Changing the loops of a nanobody against a phosphopantetheinyl transferase

The target was a 4'-phosphopantetheinyl transferase superfamily protein from Geodermatophilaceae: MPAVGRRRTLLRAALRHVLGGALGVPARDVPIAVDDGRPYLVGPAGHPDLRFSCSASEGIGLIALADSALLGIDVERHRDEHALEAFADGWLTATEVRTVAGLPTADRLRAVTRCWTQKEAVLKACGVGLRRDPGTVETPVSVTGRSGEWTLAPVAVPEGFVASLAVRTTSPLPAVPVIELHPGALR

The starting binder was a nanobody: QVQLVESGGGLVQAGGSLRLSCAASGRTLSNYAMGWFRQAPGKEREIVGAIFSSGNRAYYADSVRGRVTISRDYAQNTVYLQMNSLKPEDTAVYYCAALESFSPSKFLRPDAYDYWGQGTQVTVSS

Predicted complex (target, then binder):
């Protein structure tokens, strides 16, 4: 079985476990549907306010939940130098390019990766998702800040990764608590 | 479940052009990034290019930049690779692949893609 397929199976099981806890139902009964590869909760009467977003990268998966606030989450490895080449093709705004160029060379790959996770988090939260051009979405690059109506916050993740959370709110976000789930904890 | 089928390969003279198609079934490609890869005999599979789900931007490998264009037809659920000024070194099996969660850390790497087509042979004669 390919490693990608096994990883997606584990993340989906974790999602059902977490959502089941939040909804007060068994994991198998969580009403998840998929639209263009994106899972969402079905059923307006029981679950109109619960929001979630998922992201996975090489050996790590994240699930973010919110009570009624729209949100998105994204995680990426920052040790892949090919990411810098992708951004050289104009995927960053001019402001983001200047921000990255103002950093020490050793910090640029992490900064570009953070910028990308911020863009993806915002795009996921908007619901129109990956169809929008990330080059038209400007994000702060710094660990916190805003992009339009979205507030960005870092998510604590292991060394070698960067993760960003976007939430539709006017309030500052506190440090985001992270709960680690091990496959054994899923039973 | 996405199923991808490439077509449009064949034999072409150096300097010629060829358009490959990748038709998807099982669901729309609208939220997927799409990559084109190629594999010559005895070589590793390498990226040719990738197009973002929006369709507004594409990455092209240096070896083909300026000679290829990736485009999407959302109504036909199809992705195209237009190749011009073909060279003998472009001879390879060409694969279409779909990446559900586009990212800078994934789109260049074949092992990150979720779905693959069976491939179509392109042969460029001198």
């Amino acid at each position: 079985m390919p490693a990608v397929g096994r990883r997606r199976t584990l993340l989906r099981a974790a999602l059902r476990h977490v959502l089941g806890g939040a909804l007060g139902v068994p994991a198998r009964d969580v009403p998840i549907a998929v639209d263009d590869g994106r899972p969402y909760l079905v059923g307006p009467a029981g679950h109109p306010d619960l929001r979630f977003s998922c992201s996975a990268s090489e050996g790590i998966g994240l699930i973010a939940l919110a009570d009624s606030a729209l949100l998105g989450i994204d995680v990426e490895r920052h040790r892949d130098e090919h990411a810098l080449e992708a951004f050289a093709d104009g995927w960053l705004t001019a402001t983001e390019v200047r921000t990255v160029a103002g950093l020490p060379t050793a910090d640029r790959l992490r900064a570009v990766t953070r910028c990308w996770t911020q863009k993806e988090a915002v795009l996921k939260a908007c619901g129109v998702g990956l169809r929008r051009d990330p080059g038209t979405v400007e994000t702060p690059v710094s660990v916190t800040g805003r992009s339009g109506e979205w507030t960005l916050a870092p998510v604590a993740v292991p060394e070698g990764f960067v993760a960003s959370l976007a939430v539709r709110t006017t309030s500052p976000l506190p440090a985001v608590p992270v709960i680690e789930l091990h496959p054994g904890a899923l039973r | 479940q996405v199923q991808l089928v490439e077509s449009g390969g064949g034999l072409v003279q150096a300097g010629g052009s060829l358009r490959l198609s990748c038709a998807a079934s099982g669901r729309t490609l609208s939220n997927y990034a799409m990559g084109w890869f190629r594999q010559a005999p005895g070589k590793e599979r390498e990226i040719v290019g990738a197009i973002f789900s929006s369709g507004n931007r594409a990455y092209y490998a240096d070896s083909v930049r300026g000679r290829v264009t990736i485009s999407r037809d959302y109504a036909q659920n199809t992705v195209y690779l237009q190749m011009n000024s073909l060279k003998p070194e472009d001879t390879a099996v060409y694969y279409c692949a779909a990446l559900e969660s586009f990212s800078p850390s994934k789109f260049l790497r074949p092992d990150a893609y979720d779905y693959w087509g069976q491939g179509t042979q392109v042969t460029v004669s001198s």

The site we will look at included helical target residues such as Ala86, Phe87, Trp91 and Trp116, a strand carrying Glu76, and loops holding Asp36 and the stretch from Val128 to Asp133. Numbering runs sequentially along each chain, with no antibody scheme.

All structures and effects of sequence changes were inferred from computer predictions, not measured. Each step was built on the best design so far, the parent, and compared with it. The starting nanobody could not be placed confidently on the target.

We began with S53D in the binder's CDR2 and E100N in its CDR3. With these in place, predicted binding was about the same as for the parent. One acid had been added and another removed, but the pose remained uncertain and the parent stayed.

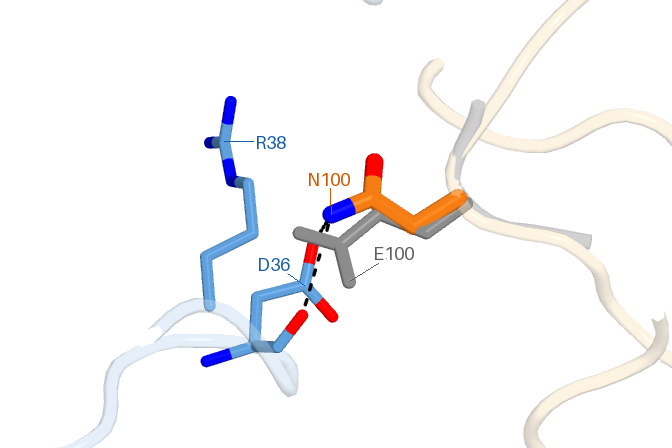
E100N with the old binder laid onto the new pose, showing the old side chain in gray, the new one in orange and target Asp36 and Arg38 in blue. These views use one predicted model apiece and draw its polar contacts as dashes; the text follows the consensus of the predictions, so the two can differ.

The variant with F102S and F107E, both in CDR3, was predicted to bind less avidly than the parent. Losing these aromatic rings may have removed useful hydrophobic surface, though no reliable pose showed where.

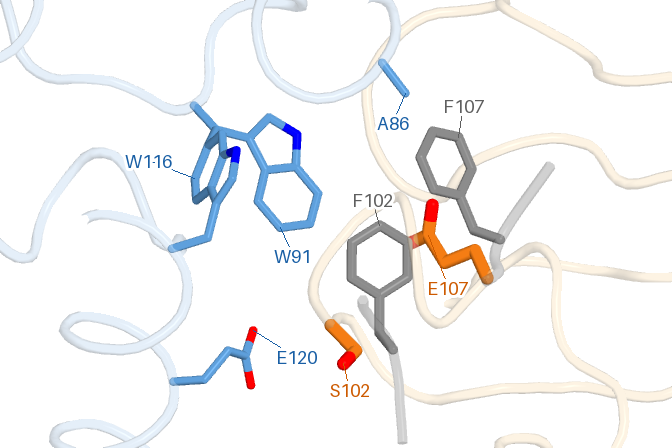
F102S and F107E with target Ala86, Trp91, Trp116 and Glu120.

Relative to the parent, E100R and P104R made the predicted interaction weaker. CDR3 gained positive charge and lost a rigid proline, but without a settled pose neither change could be blamed.

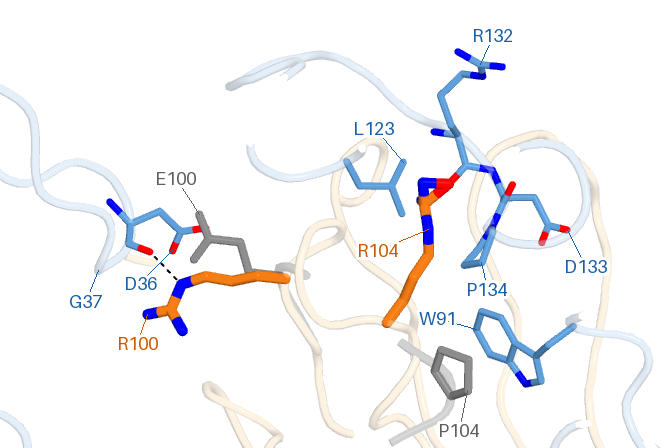
P104R and E100R with target Asp36, Trp91 and Asp133, the old binder laid onto the new pose.

Y32N in CDR1, together with E100H, seemed to leave predicted affinity intact. This further way of removing the acid at binder position 100 also gave no trustworthy placement, and it was not kept.

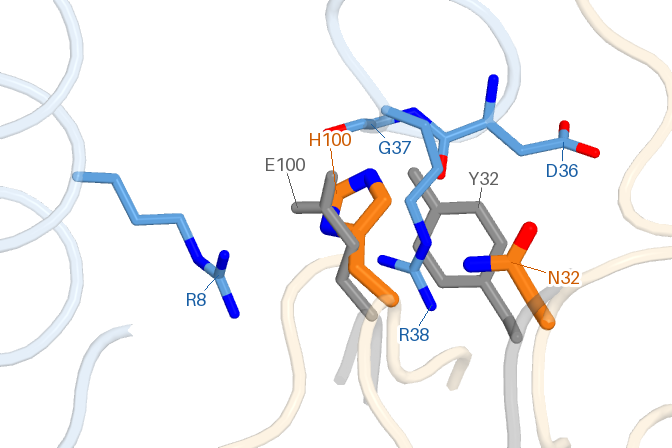
E100H and Y32N with target Arg8, Asp36 and Arg38.

The binder bearing S103L and Y115D was predicted to engage the target less tightly than the parent did. CDR3 had gained a hydrophobic side chain and traded a ring for an acid, with no dependable contacts to explain the result.

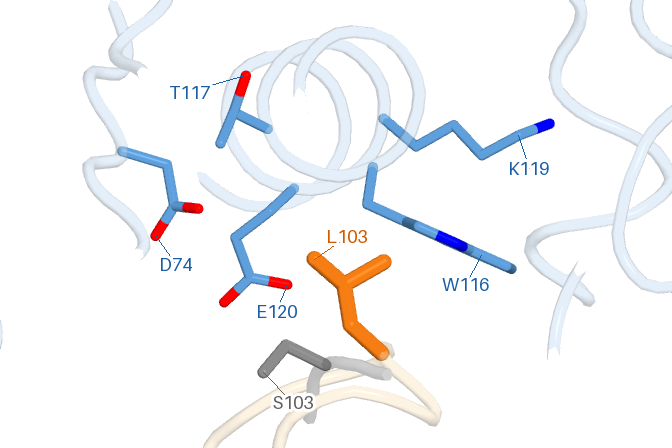
S103L with target Trp116, Lys119 and Glu120, the old binder laid onto the new pose.

With N56I and R57Y in place, computed binding was weaker than for the parent. CDR2 became more hydrophobic and lost a positive charge, and its position stayed unresolved.

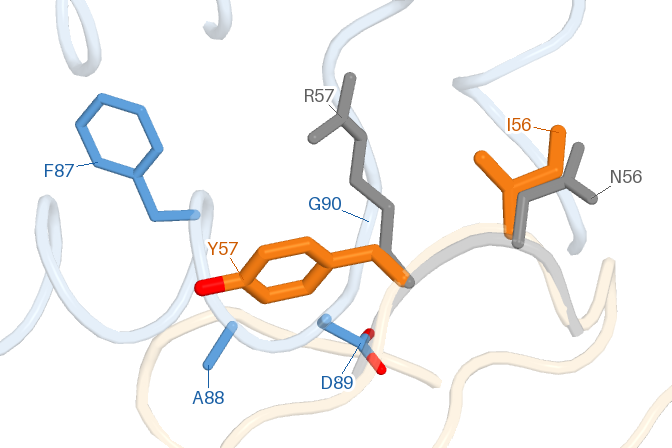
R57Y and N56I with target Phe87, Asp89 and Gly90, the old binder laid onto the new pose.

The variant with S53D and S105E was predicted to bind less avidly than the parent. It added acids to CDR2 and CDR3, again without a clear pose, so the starting sequence remained the parent.

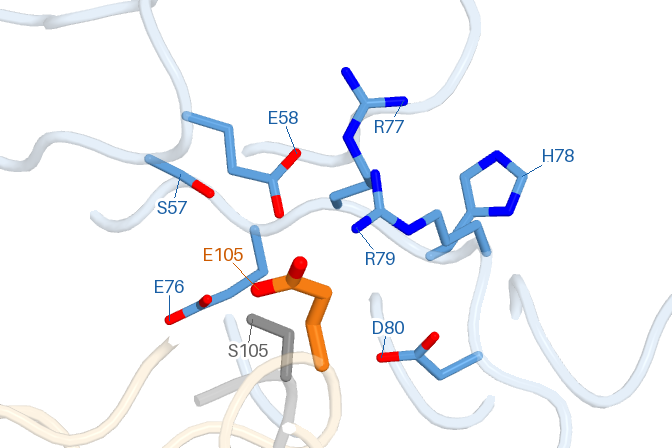
S105E with target Glu58, Glu76, Arg77 and Asp80.

Relative to that parent, N56G and E100R made the predicted interaction stronger, and now there was a pose to read. The binder's Arg100 lay against target Asp36 and hydrogen bonded to its backbone, although it also came near the like charge of target Arg8. Gly56 made no consistent contact, but glycine may have let CDR2 turn more easily. E100R had fared worse alongside P104R, so we could not credit arginine alone. Both changes were carried forward.

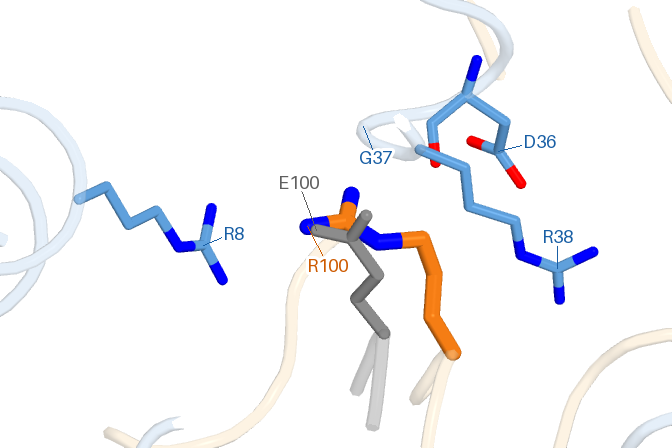
E100R with target Arg8, Asp36, Gly37 and Arg38.

A33L in CDR1 and S53W in CDR2 seemed to enhance predicted affinity greatly. The binder's Ala33 had only grazed target Leu130, whereas Leu33 packed against target Trp91, a good match of aliphatic side chain and broad ring. Ser53 had touched Leu130 and hydrogen bonded to the target backbone there and at Arg131, yet Trp53 found no lasting contact.

The pose also shifted. The binder's Tyr59 reached Trp91, its Arg57 bonded to the backbone of target Leu92, and its Asn31 moved from the side chain of Arg131 to the backbone. Binder Arg27 gave up a salt bridge to target Asp35 and its packing on Asp36. Better enclosure of Trp91 was a plausible reason for the gain, though the two changes were never separated. This became the parent.

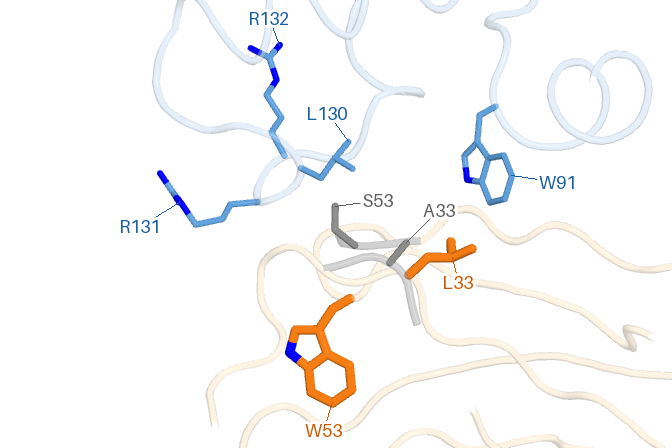
S53W and A33L with target Trp91, Leu130, Arg131 and Arg132.

The binder bearing S103G and K106G was predicted to engage the target far less tightly than the parent did. Its Ser103 had only brushed target Glu76 and Trp116, and position 106 made no regular contact before or after. Gly103 formed a backbone hydrogen bond to Glu76, but binder Ser105 lost its own bond to that acid, and Leu108 left target His82 and Ala86. The glycines may have loosened CDR3, at a cost that new CDR1 contacts did not repay.

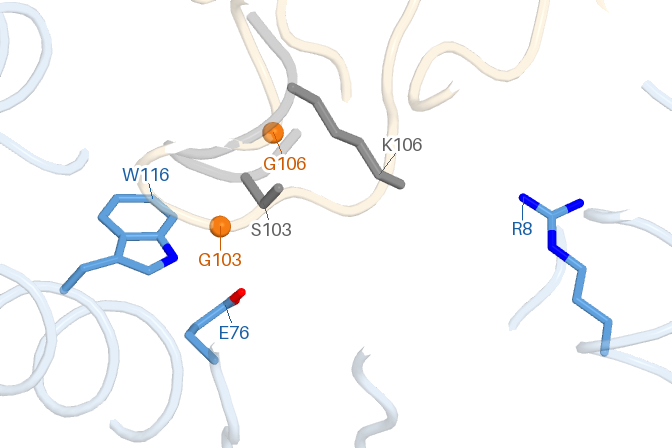
S103G and K106G with target Arg8, Glu76 and Trp116.

With P104Y and L108G in place, computed binding was much weaker than for the parent. The binder's Pro104 had nestled against target Leu84, Phe87 and Trp116, and its Leu108 against His82, Ala83 and Ala86. Enlarging one and stripping the other probably spoiled the fit to this helical surface, and the pose became unreliable.

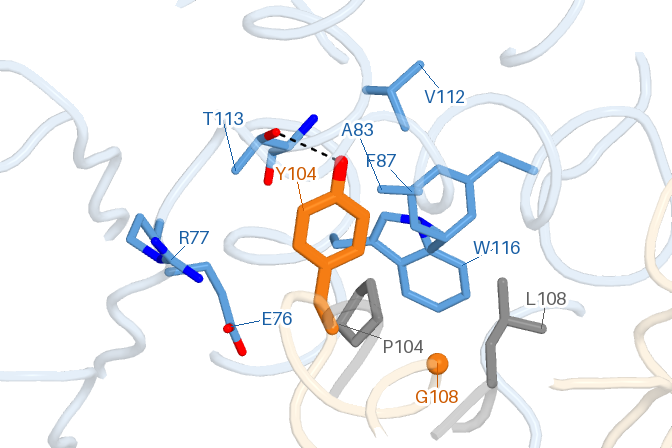
P104Y and L108G with target Ala83, Phe87 and Trp116.

The variant with N31D in CDR1 and G55T in CDR2 was expected to bind far less avidly than the parent. The binder's Asp31 formed a salt bridge with target Arg131, and Thr55 hydrogen bonded to target Asp133, which glycine had hardly reached. But Asn31 had bonded to target Asp36 and the backbone of Leu130 and Arg131, and aspartate lacks its amide donor. Binder Arg57 also lost bonds to Trp91 and Leu92, while Arg27 moved its salt bridge from Asp36 to Asp35. The new polar pairs apparently could not replace the old network.

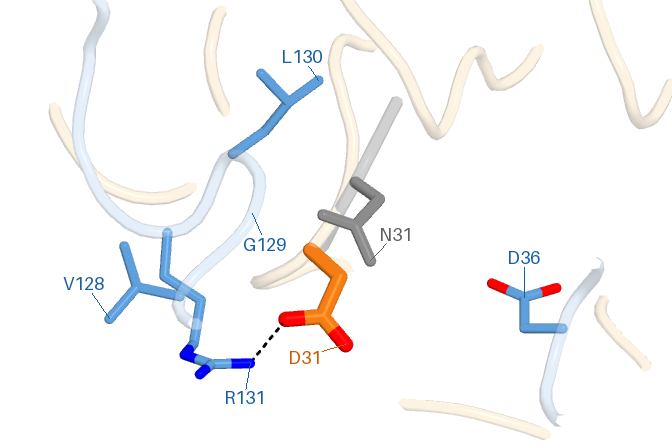
N31D with target Asp36, Leu130 and Arg131.

Relative to the parent, L29I in CDR1 and P104F in CDR3 made the predicted interaction much weaker. Binder position 29 had no stable contact in either form. Phe104 kept target Phe87 and Trp116 and reached Ala83, Val112 and Thr113, but left Leu84. Meanwhile binder Ser105 lost its bond to Glu76, Arg57 its bond to Leu92, and Leu108 its hold on Ala83. The larger ring may have pushed its neighbors out of position.

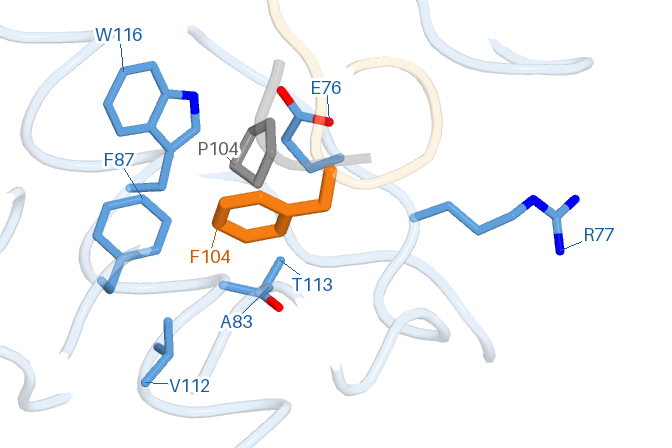
P104F with target Ala83, Phe87, Val112, Thr113 and Trp116.

S54D in CDR2 and S103N in CDR3 seemed to diminish predicted affinity sharply. The binder's Ser54 had rested against target Arg131 and Arg132, bonding to the backbone of Leu130 and Asp133. An acid might look attractive beside arginines, but it could not donate a hydrogen bond as the hydroxyl could. With Asn103 also added and no credible pose remaining, that explanation stayed tentative.

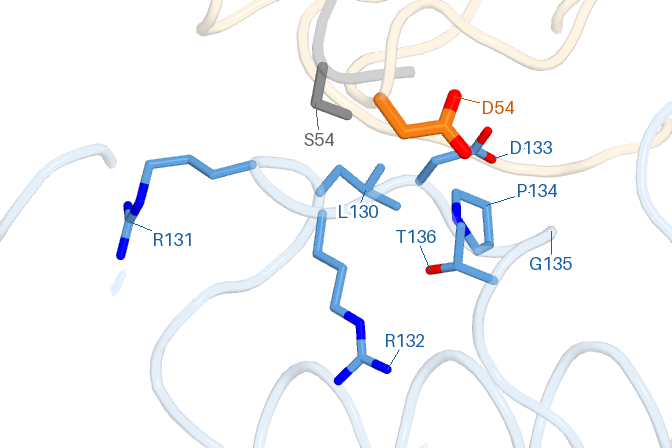
S54D with target Leu130, Arg131, Arg132 and Asp133, the variant laid onto the earlier design's pose.

The binder bearing P104F and K106G was predicted to engage the target much less tightly than the parent did. Gly106, like the lysine, had no persistent partner. Phe104 again spread across the helical surface, now touching target Glu76 too, and again binder Ser105 and Arg57 lost their bonds to Glu76 and Leu92. The same losses with a different companion change pointed toward phenylalanine, without isolating it.

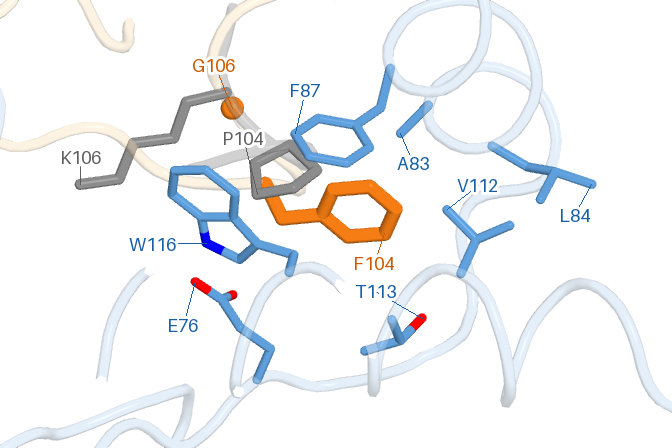
P104F and K106G with target Glu76, Leu84, Phe87 and Trp116.

With A58Y in CDR2 and S105R in CDR3, computed binding was far weaker than for the parent. The binder's Ala58 had made no steady contact, while Ser105 had bonded to target Glu76. Arginine could in principle pair with that acid, but no convincing pose emerged. Either larger side chain may have lacked room.

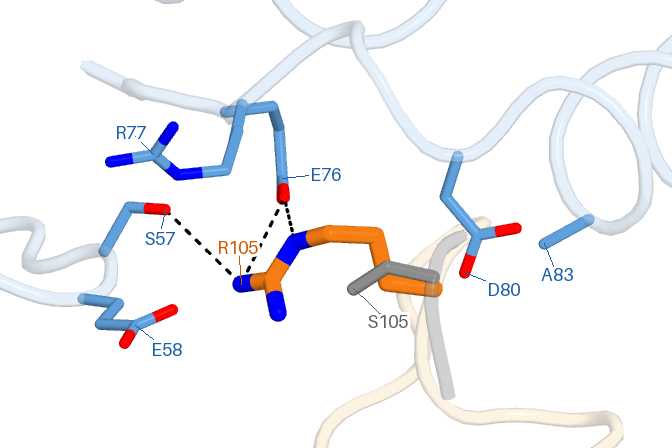
S105R with target Glu58, Glu76, Arg77 and Asp80.

The variant with F52L in CDR2 and F102L in CDR3 was predicted to bind far less avidly than the parent. The binder's Leu52 kept the phenylalanine's partners, target Trp91, Leu130 and Pro134. Leu102 kept Trp91 and Trp116 and gained Leu130, Pro134 and a bond from its backbone to Glu120, but lost Phe87. The pose shifted, and despite a new salt bridge from binder Arg109 to target Glu58, Arg57 left Leu92 and Leu108 left Ala86. Flat rings probably filled this aromatic patch better than branched chains did.

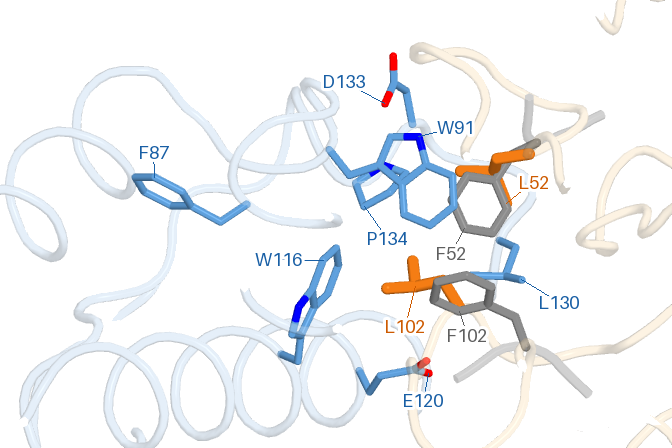
F102L and F52L with target Phe87, Trp91, Trp116, Leu130 and Pro134.

The best design overall therefore carried A33L, S53W, N56G and E100R. It was predicted to bind far better than the start, with a moderately confident interface: QVQLVESGGGLVQAGGSLRLSCAASGRTLSNYLMGWFRQAPGKEREIVGAIFWSGGRAYYADSVRGRVTISRDYAQNTVYLQMNSLKPEDTAVYYCAALRSFSPSKFLRPDAYDYWGQGTQVTVSS

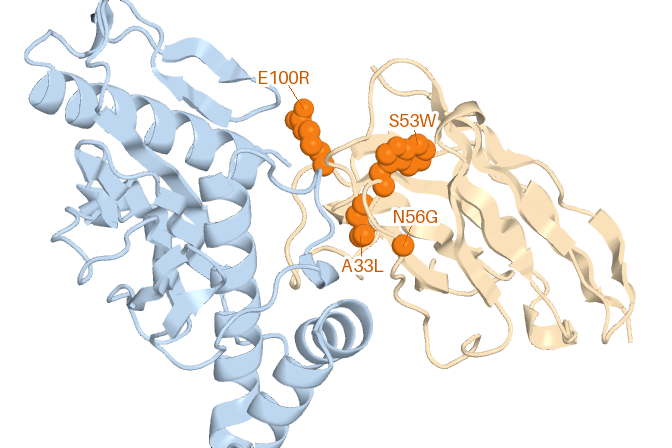
The whole final complex, with the target pale blue, the binder pale orange and side chains that differ from the start as orange spheres.

So what did this target want? The predictions favored a hydrophobic enclosure for target Trp91, built from the binder's Leu33, the rings of Phe52, Tyr59, Phe102 and Phe107, and the long chain of Arg57. On the neighboring helical surface, they favored a compact proline at binder position 104 and a leucine at 108.

Around that core, they favored small, neutral hydrogen bonders: binder Asn31 and Ser54 for the backbone of the target's Leu130 to Asp133 loop, and Ser105 for Glu76. Binder Arg57 bonded to the target backbone around Gly90 and Leu92, while Arg27 and framework Arg65 formed salt bridges with target Asp36 and Asp89. Gly56, Trp53 and Arg100 belonged to the favored design, but its contacts did not explain their value.

Bearing in mind that every change came paired with another, the predictions argued against acids at binder positions 31 and 54, bulky replacements at 104 and 105, extra glycines in CDR3, and giving up the rings at 52 and 102. They favored preserving the packing and hydrogen bonds around Trp91 over collecting new contacts at their expense.